# Mutating a minibinder against an unannotated Actinomycetes protein

The target is an unannotated protein from an Actinomycetes bacterium.

Target sequence: MPEPAPAPLAPSDPHRLGQAVGQLGMFSKRAGRICFGIVGALLDGDEVVDVLVQGRFGGEDGVAVATDRRVLFVNDREWKPDVQSLPYVHGLVVKGWQNDRTASLIFEFEGRTTTIEQIGDRELAQRVAALVRTRVA

Starting binder: QDDFEGITVTPQRLANFVSVFRGLRAAAGEEGDEDSEEMRRFRRKLRWLQRAMAATQRRAAAA

Co-folded model of the target and the binder:
């Protein structure tokens, strides 16, 4: 099946996704590029990205995307992307850990956990955690 | 398996996937490298999403 005609780079940066990707380090921009495309396909039409991080999710290259309504996780798993969506609701807890190279974020809700690890952009991981805590308070 | 429950892929969402990925490659100055491993992986994901879109359309037509 043919690839859809490529649209020009959107002047308005839909969902502000390009702006959020632009804050990542160079390695993370490249490692997450397929995942950013998947995110672009999964966001609701009026959904706005505030901040995202790139790391390892479900054992594959993945991203966690904090939007105006949820944290969306995707990875680029070869046979089928893994997708998780954690709306901002009371009871969602985020925990963070980092060392001198990387960070991890662990999200807990109703006894279930979702983890993204080996995040190279540690300051962005801190921003995700802070944002989530503010929105679920 | 072609189970795409929880994922509704419309033509606009498929176009967004392509536009975001290729736009970011272009911004990085890499748009001409069509034989890379990244492009192979992109094309495989595109085929996966195209199958998801076809399944979505079949469900909509049956409703």
């Amino acid at each position: 099946m043919p690839e859809p005609a490529p649209a020009p780079l959107a002047p308005s940066d839909p969902h502000r996704l390009g702006q959020a990707v632009g804050q990542l380090g160079m390695f993370s921009k490249r490692a997450g590029r397929i995942c950013f495309g998947i995110v672009g396909a999964l966001l609701d039409g009026d959904e706005v990205v505030d901040v995202l991080v790139q790391g390892r999710f479900g054992g594959e290259d993945g991203v966690a995307v904090a939007t105006d309504r949820r944290v969306l996780f995707v990875n680029d798993r070869e046979w089928k992307p893994d997708v998780q969506s954690l709306p901002y609701v009371h009871g969602l807890v985020v925990k963070g850990w980092q060392n001198d190279r990387t960070a991890s974020l662990i999200f807990e809700f109703e006894g279930r956990t979702t983890t993204i690890e080996q995040i190279g952009d540690r300051e962005l991981a801190q921003r995700v955690a802070a944002l989530v805590r503010t929105r679920v308070a | 398996q072609d189970d795409f429950e929880g994922i509704t892929v419309t033509p606009q969402r498929l176009a967004n996937f392509v536009s975001v990925f290729r736009g970011l490659r272009a911004a990085a100055g890499e748009e001409g490298d069509e034989d890379s491993e990244e492009m192979r992986r992109f094309r495989r994901k595109l085929r996966w999403l195209q199958r998801a879109m076809a399944a979505t359309q079949r469900r909509a037509a049956a409703a």

All structures and outcomes here are model predictions, not experimental results.

## Helix 1 and helix 2 contacts

The first mutant is R13K, and predicted binding goes down. Binder R13 rests on target A41, hydrogen bonds to its backbone and forms a salt bridge with target D44. Lysine stays against A41 but trades those polar contacts for a hydrogen bond to the target's L43 backbone, apparently a poor exchange in this setting. The starting design remains the current lead.

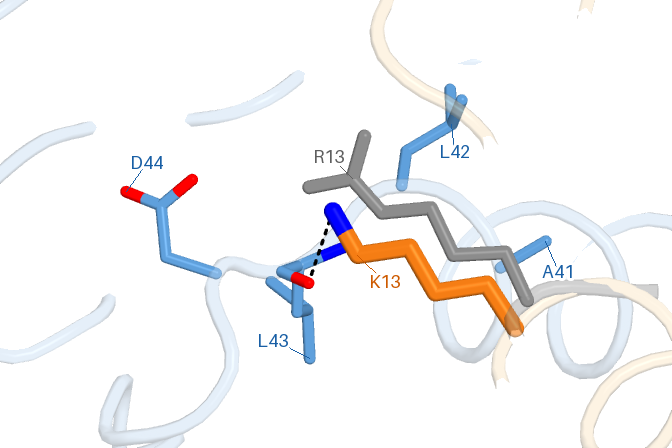
R13K, with the old side chain gray, the new one orange and target A41, L42, L43 and D44 blue. Throughout, dashed lines are the polar contacts of just the one model drawn; only those that persist from model to model count as bonds in the text.

After R13K, F17M and K45I together, the binder is predicted to gain affinity. M17 keeps the phenylalanine's contact with target G37 but loses I38. I45 gives up lysine's hydrogen bonds to the target backbone at D76, R77 and E78, stays against D76 and P81, and adds I38. A hydrophobic side chain plausibly suits the space between target I38 and P81, though no mutation can take sole credit. All three carry forward.

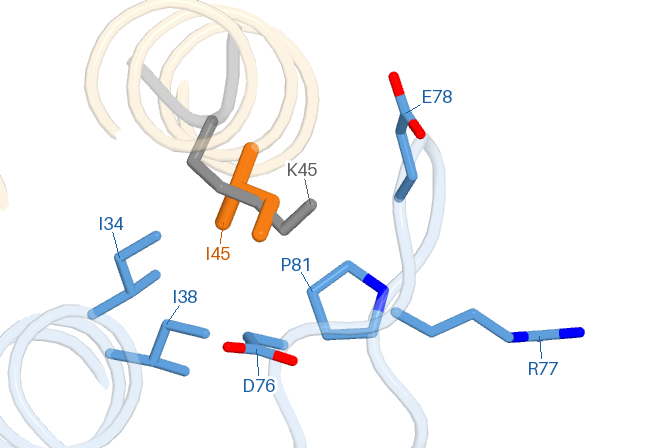
K45I among target I38, D76, R77, E78 and P81.

## Around target A41 and I34

For K13E, R47H and L49Q, the model expects binding to fall sharply, and it cannot place the binder reliably. In the current lead, K13 and L49 both touch target A41, while R47 has no stable partner. Glutamate near target D44 could be repelled, and glutamine makes a nonpolar contact polar, but these effects cannot be separated here.

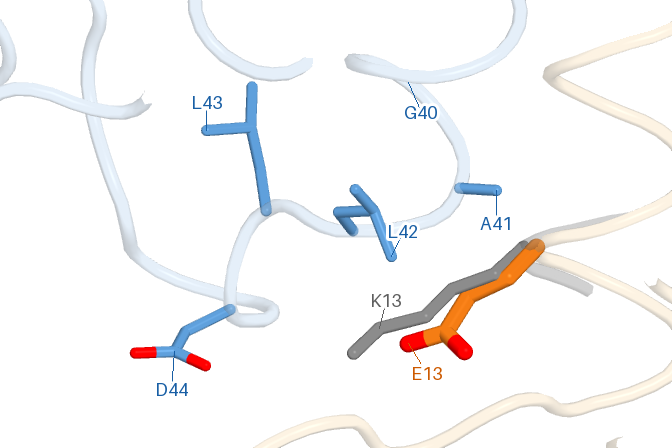
K13E beside target A41, L43 and D44.

The mutant with F21L, A27T and E38A is flagged for a large predicted loss, with no dependable binding geometry. In the current lead, F21 lies against target R33 and I34, and E38 pairs with target R30 and R33. Binder A27 makes no lasting contact, so the missing ring and charge are the likelier causes.

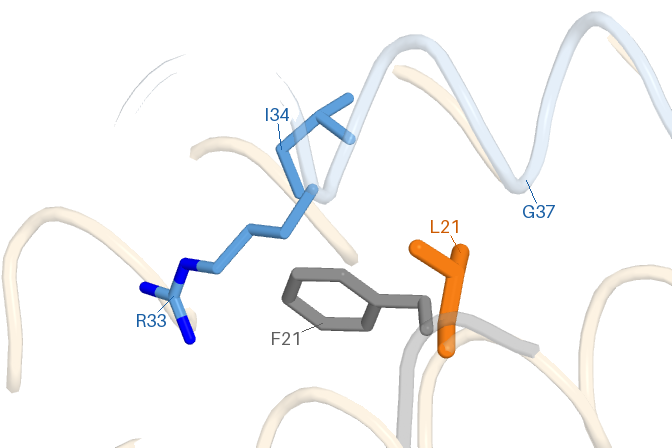
F21L beside target R33, I34 and G37.

Taken on its own, L49E appears to strongly disfavor binding in the model, which finds no convincing complex. The binder's leucine sits against target A41. A carboxylate there probably has to shed water without gaining a charged partner.

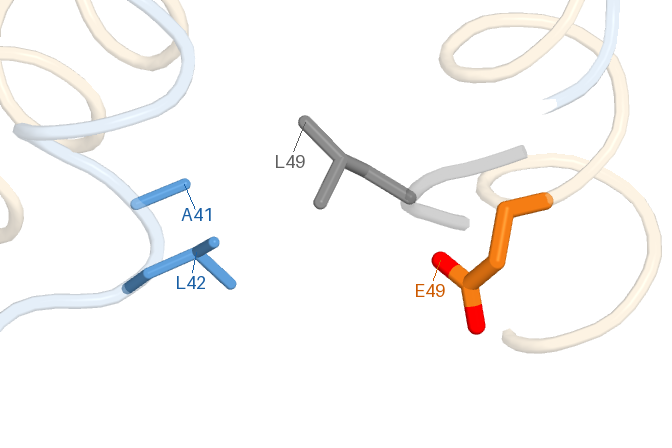
L49E laid onto the earlier design's pose, near target A41 and L42.

The modeling suggests that A27S with L49Q greatly loosens binding, again leaving the binder's placement uncertain. Since binder A27 has no regular contact to lose, suspicion falls on position 49, where a long polar side chain seems ill suited to target A41.

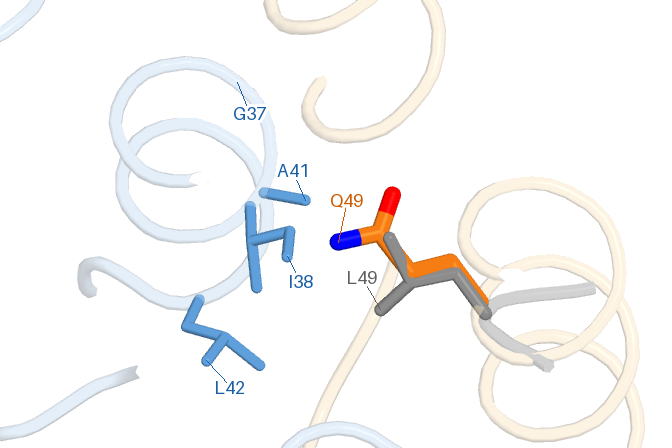
L49Q near target G37, I38, A41 and L42.

## The charged contacts and the end of helix 2

With L24I and R41A, predicted binding heads steeply downward. Binder I24 touches target R33 and F36 just as leucine does. Alanine at binder position 41, however, only grazes target I34, giving up arginine's salt bridges to target E60 and D76 and its hydrogen bond to the D76 backbone. Losing that network is the likely cost.

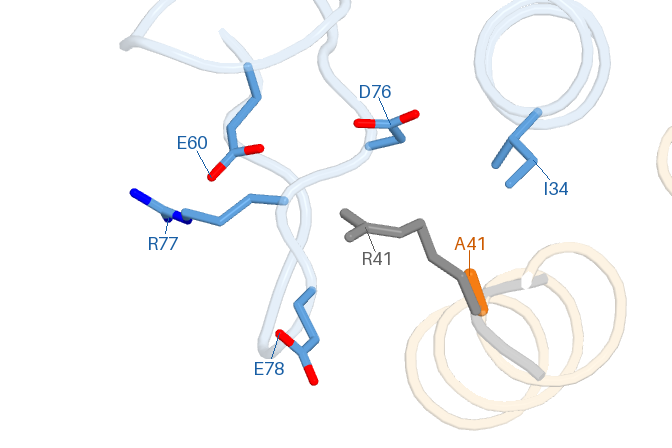
R41A opposite target I34, E60, D76 and E78.

After M17I, R25K and E38D, expected affinity is far below the current lead's, and no trustworthy pose emerges. These swaps look conservative, but isoleucine branches near the backbone where methionine meets target G37, and aspartate may be too short for glutamate's bridges to target R30 and R33. Binder position 25, next to target R33, stays positive.

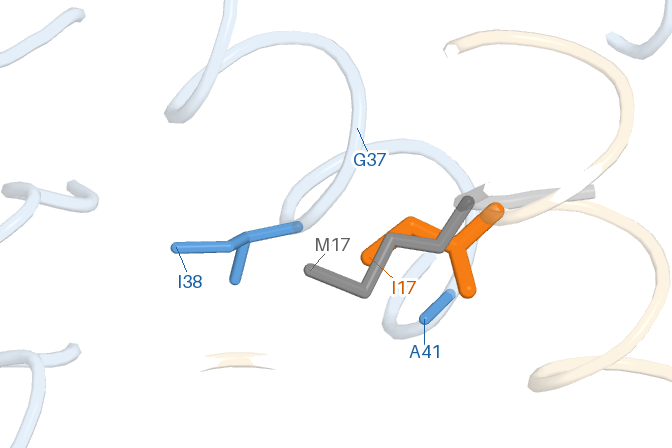
M17I facing target G37, I38 and A41.

For A55D, the model expects binding to rise. Neither side chain holds a target contact. Elsewhere, binder M17 picks up target A41 as binder L49 draws away from it, and binder D3 stops packing against target K80. The contacts do not clearly explain the gain, but D55 joins the current lead.

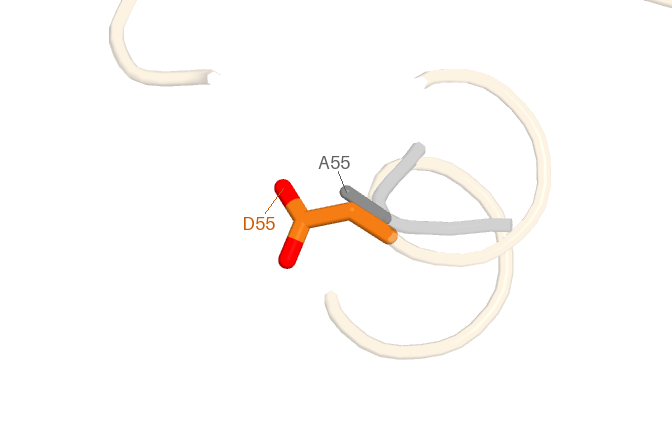
A55D, with no target residue close enough to draw.

The combination of K13R, E38Q and F42W comes back with much lower predicted affinity. R13 regains the salt bridge to target D44, and W42 keeps touching target I34 while adding a hydrogen bond to target E3. Q38 replaces a salt bridge to target R33 with hydrogen bonds to R33 and the R30 backbone. Losing a negative charge beside those arginines may outweigh the additions, though tryptophan's bulk could also matter.

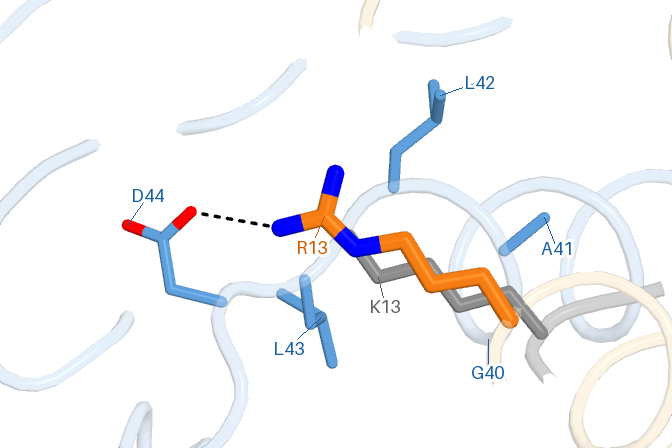
K13R beside target A41, L43 and D44.

## The hydrophobic face and its edges

Taken as a pair, V20I and L49A appear to favor binding in the model. I20 keeps valine's contacts with target F36 and G37 but loses L17, while A49 drops leucine's marginal touch on target A41 and L42. Binder D3, I7 and R41 gain packing against target K80, V83 and E78 respectively, and binder N16 leaves target G40. The binder may be settling into a better fit, and both mutations carry forward.

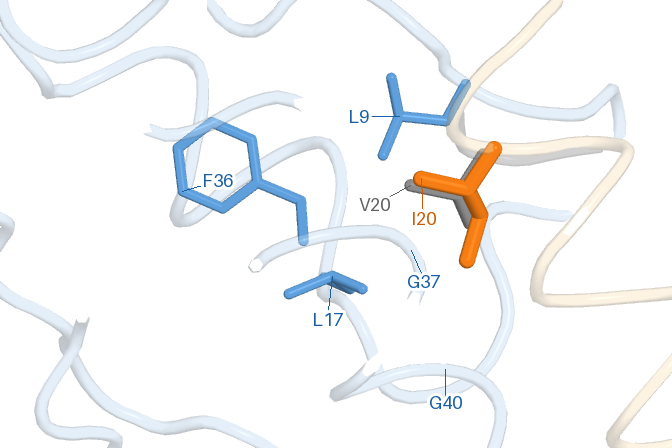
V20I near target L17, F36, G37 and G40.

The modeling suggests that F21Y, R44N and I45R loosen binding severely, with no reliable complex to inspect. In the current lead, I45 nestles against target I38, D76 and P81, and R44 pairs with target E78 while lying along W79. The mutant puts a charge into the first site, removes one from the second and adds a hydroxyl near target I34. Any of these could hurt.

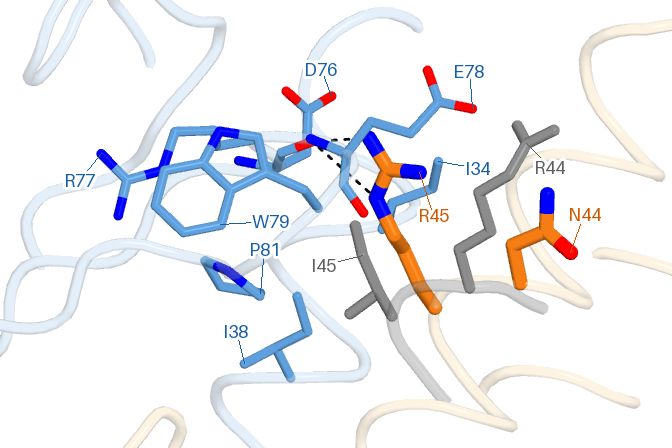
I45R and R44N near target I38, D76, E78, W79 and P81.

With F21L and W48I, computed binding drops steeply and the docking becomes uncertain. In the current lead, W48 spans target K80, P81 and V83, and F21 covers target R33 and I34. Smaller aliphatic side chains probably cannot cover the same surface, though the blame cannot be divided between them.

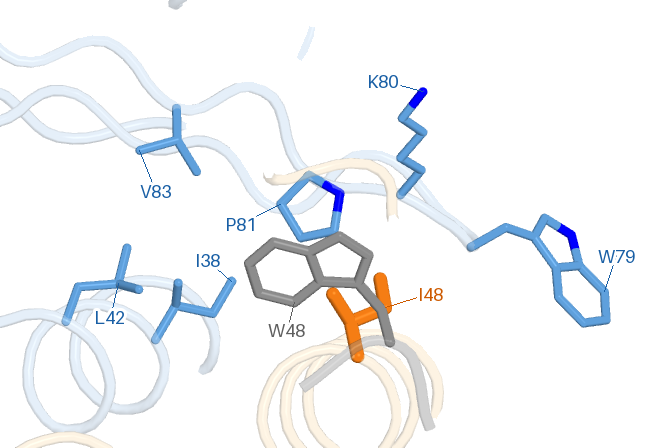
W48I laid onto the earlier design's pose, near target K80, P81 and V83.

After D3S and M17F, the binder is expected to lose affinity. Serine gives up aspartate's packing and salt bridge with target K80. Phenylalanine keeps target G37 and I38 but misses A41, which the flexible methionine reaches. Either loss could account for the decline.

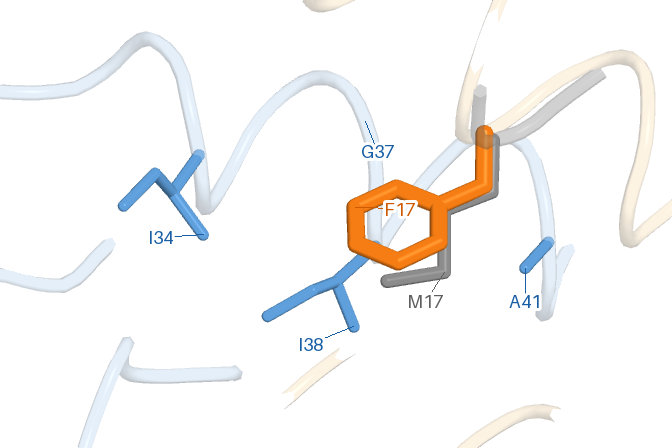
M17F facing target G37, I38 and A41.

For F21M with R25L, the model expects binding to fall a long way. M21 retains target R33 and I34 and adds G37, while L25 removes a like-charge pairing with target R33. Both changes sound helpful, but binder R41 loses its bridge to target E60 and binder F42 loses target I34. Those indirect losses may matter more.

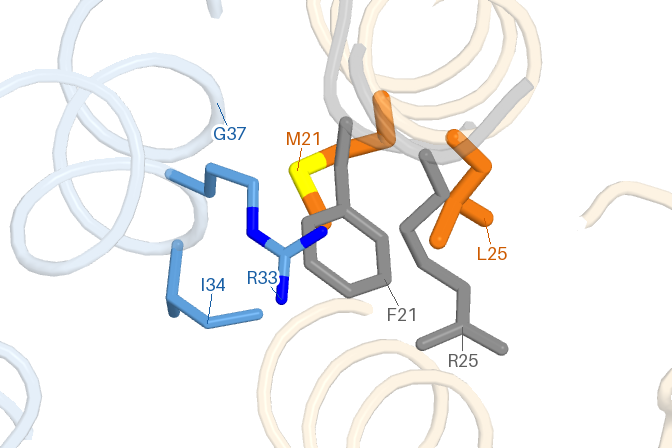
F21M and R25L beside target R33, I34 and G37.

The mutant with I20T, R25N and R44L registers a large predicted loss. T20 still meets target F36 and G37, but brings a hydroxyl to a nonpolar surface. N25 swaps charge repulsion for a hydrogen bond to target R33. L44 stays against target E78 and W79, but the E78 salt bridge passes to binder R40. Binder D3 also loses target K80, and binder M17 loses target I38, so several causes are possible.

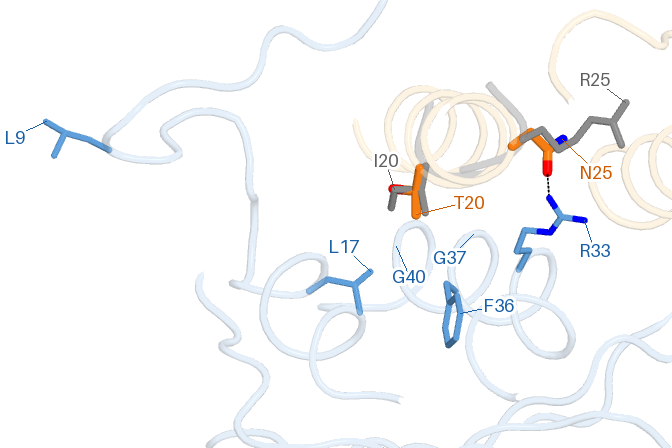
I20T and R25N near target L17, R33, F36 and G37.

## The whole interface

The best design carries R13K, F17M, V20I, K45I, L49A and A55D. It is predicted to bind far better than the start, with a confidently modeled interface.

Final binder: QDDFEGITVTPQKLANMVSIFRGLRAAAGEEGDEDSEEMRRFRRILRWAQRAMADTQRRAAAA

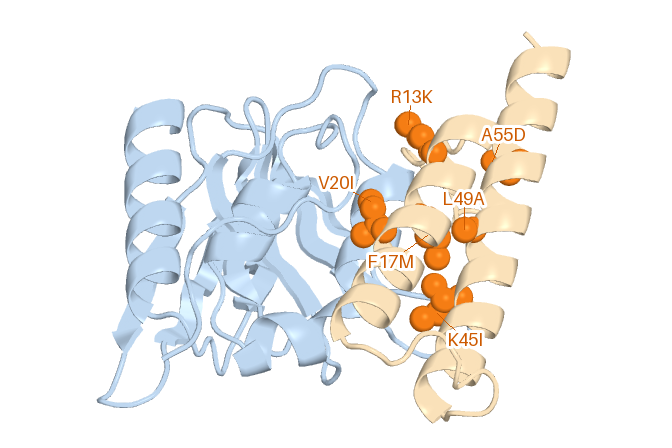
The final complex, with the target pale blue, the binder pale orange and side chains that differ from the start as orange spheres.

The predictions favor a hydrophobic face, with binder M17, I20, F21 and L24 along the target helix from R33 to A41. Binder I45 sits against target I38 and P81, and the broad ring of W48 covers target K80, P81 and V83. Around that face they favor complementary charges: binder E30 and E38 for target R30 and R33, binder R41 and R44 for target E60, D76 and E78, and binder D3 for target K80.

Alanine is acceptable at binder position 49, but the predictions argue against glutamate or glutamine there. They also disfavor the mutants that replace binder F21 or W48, shorten or neutralize E38, remove R41 or R44, or make I20 or I45 polar. Most of that evidence comes from combined mutations, so it supports the overall pattern of nonpolar packing bordered by matched charges more firmly than any single residue choice.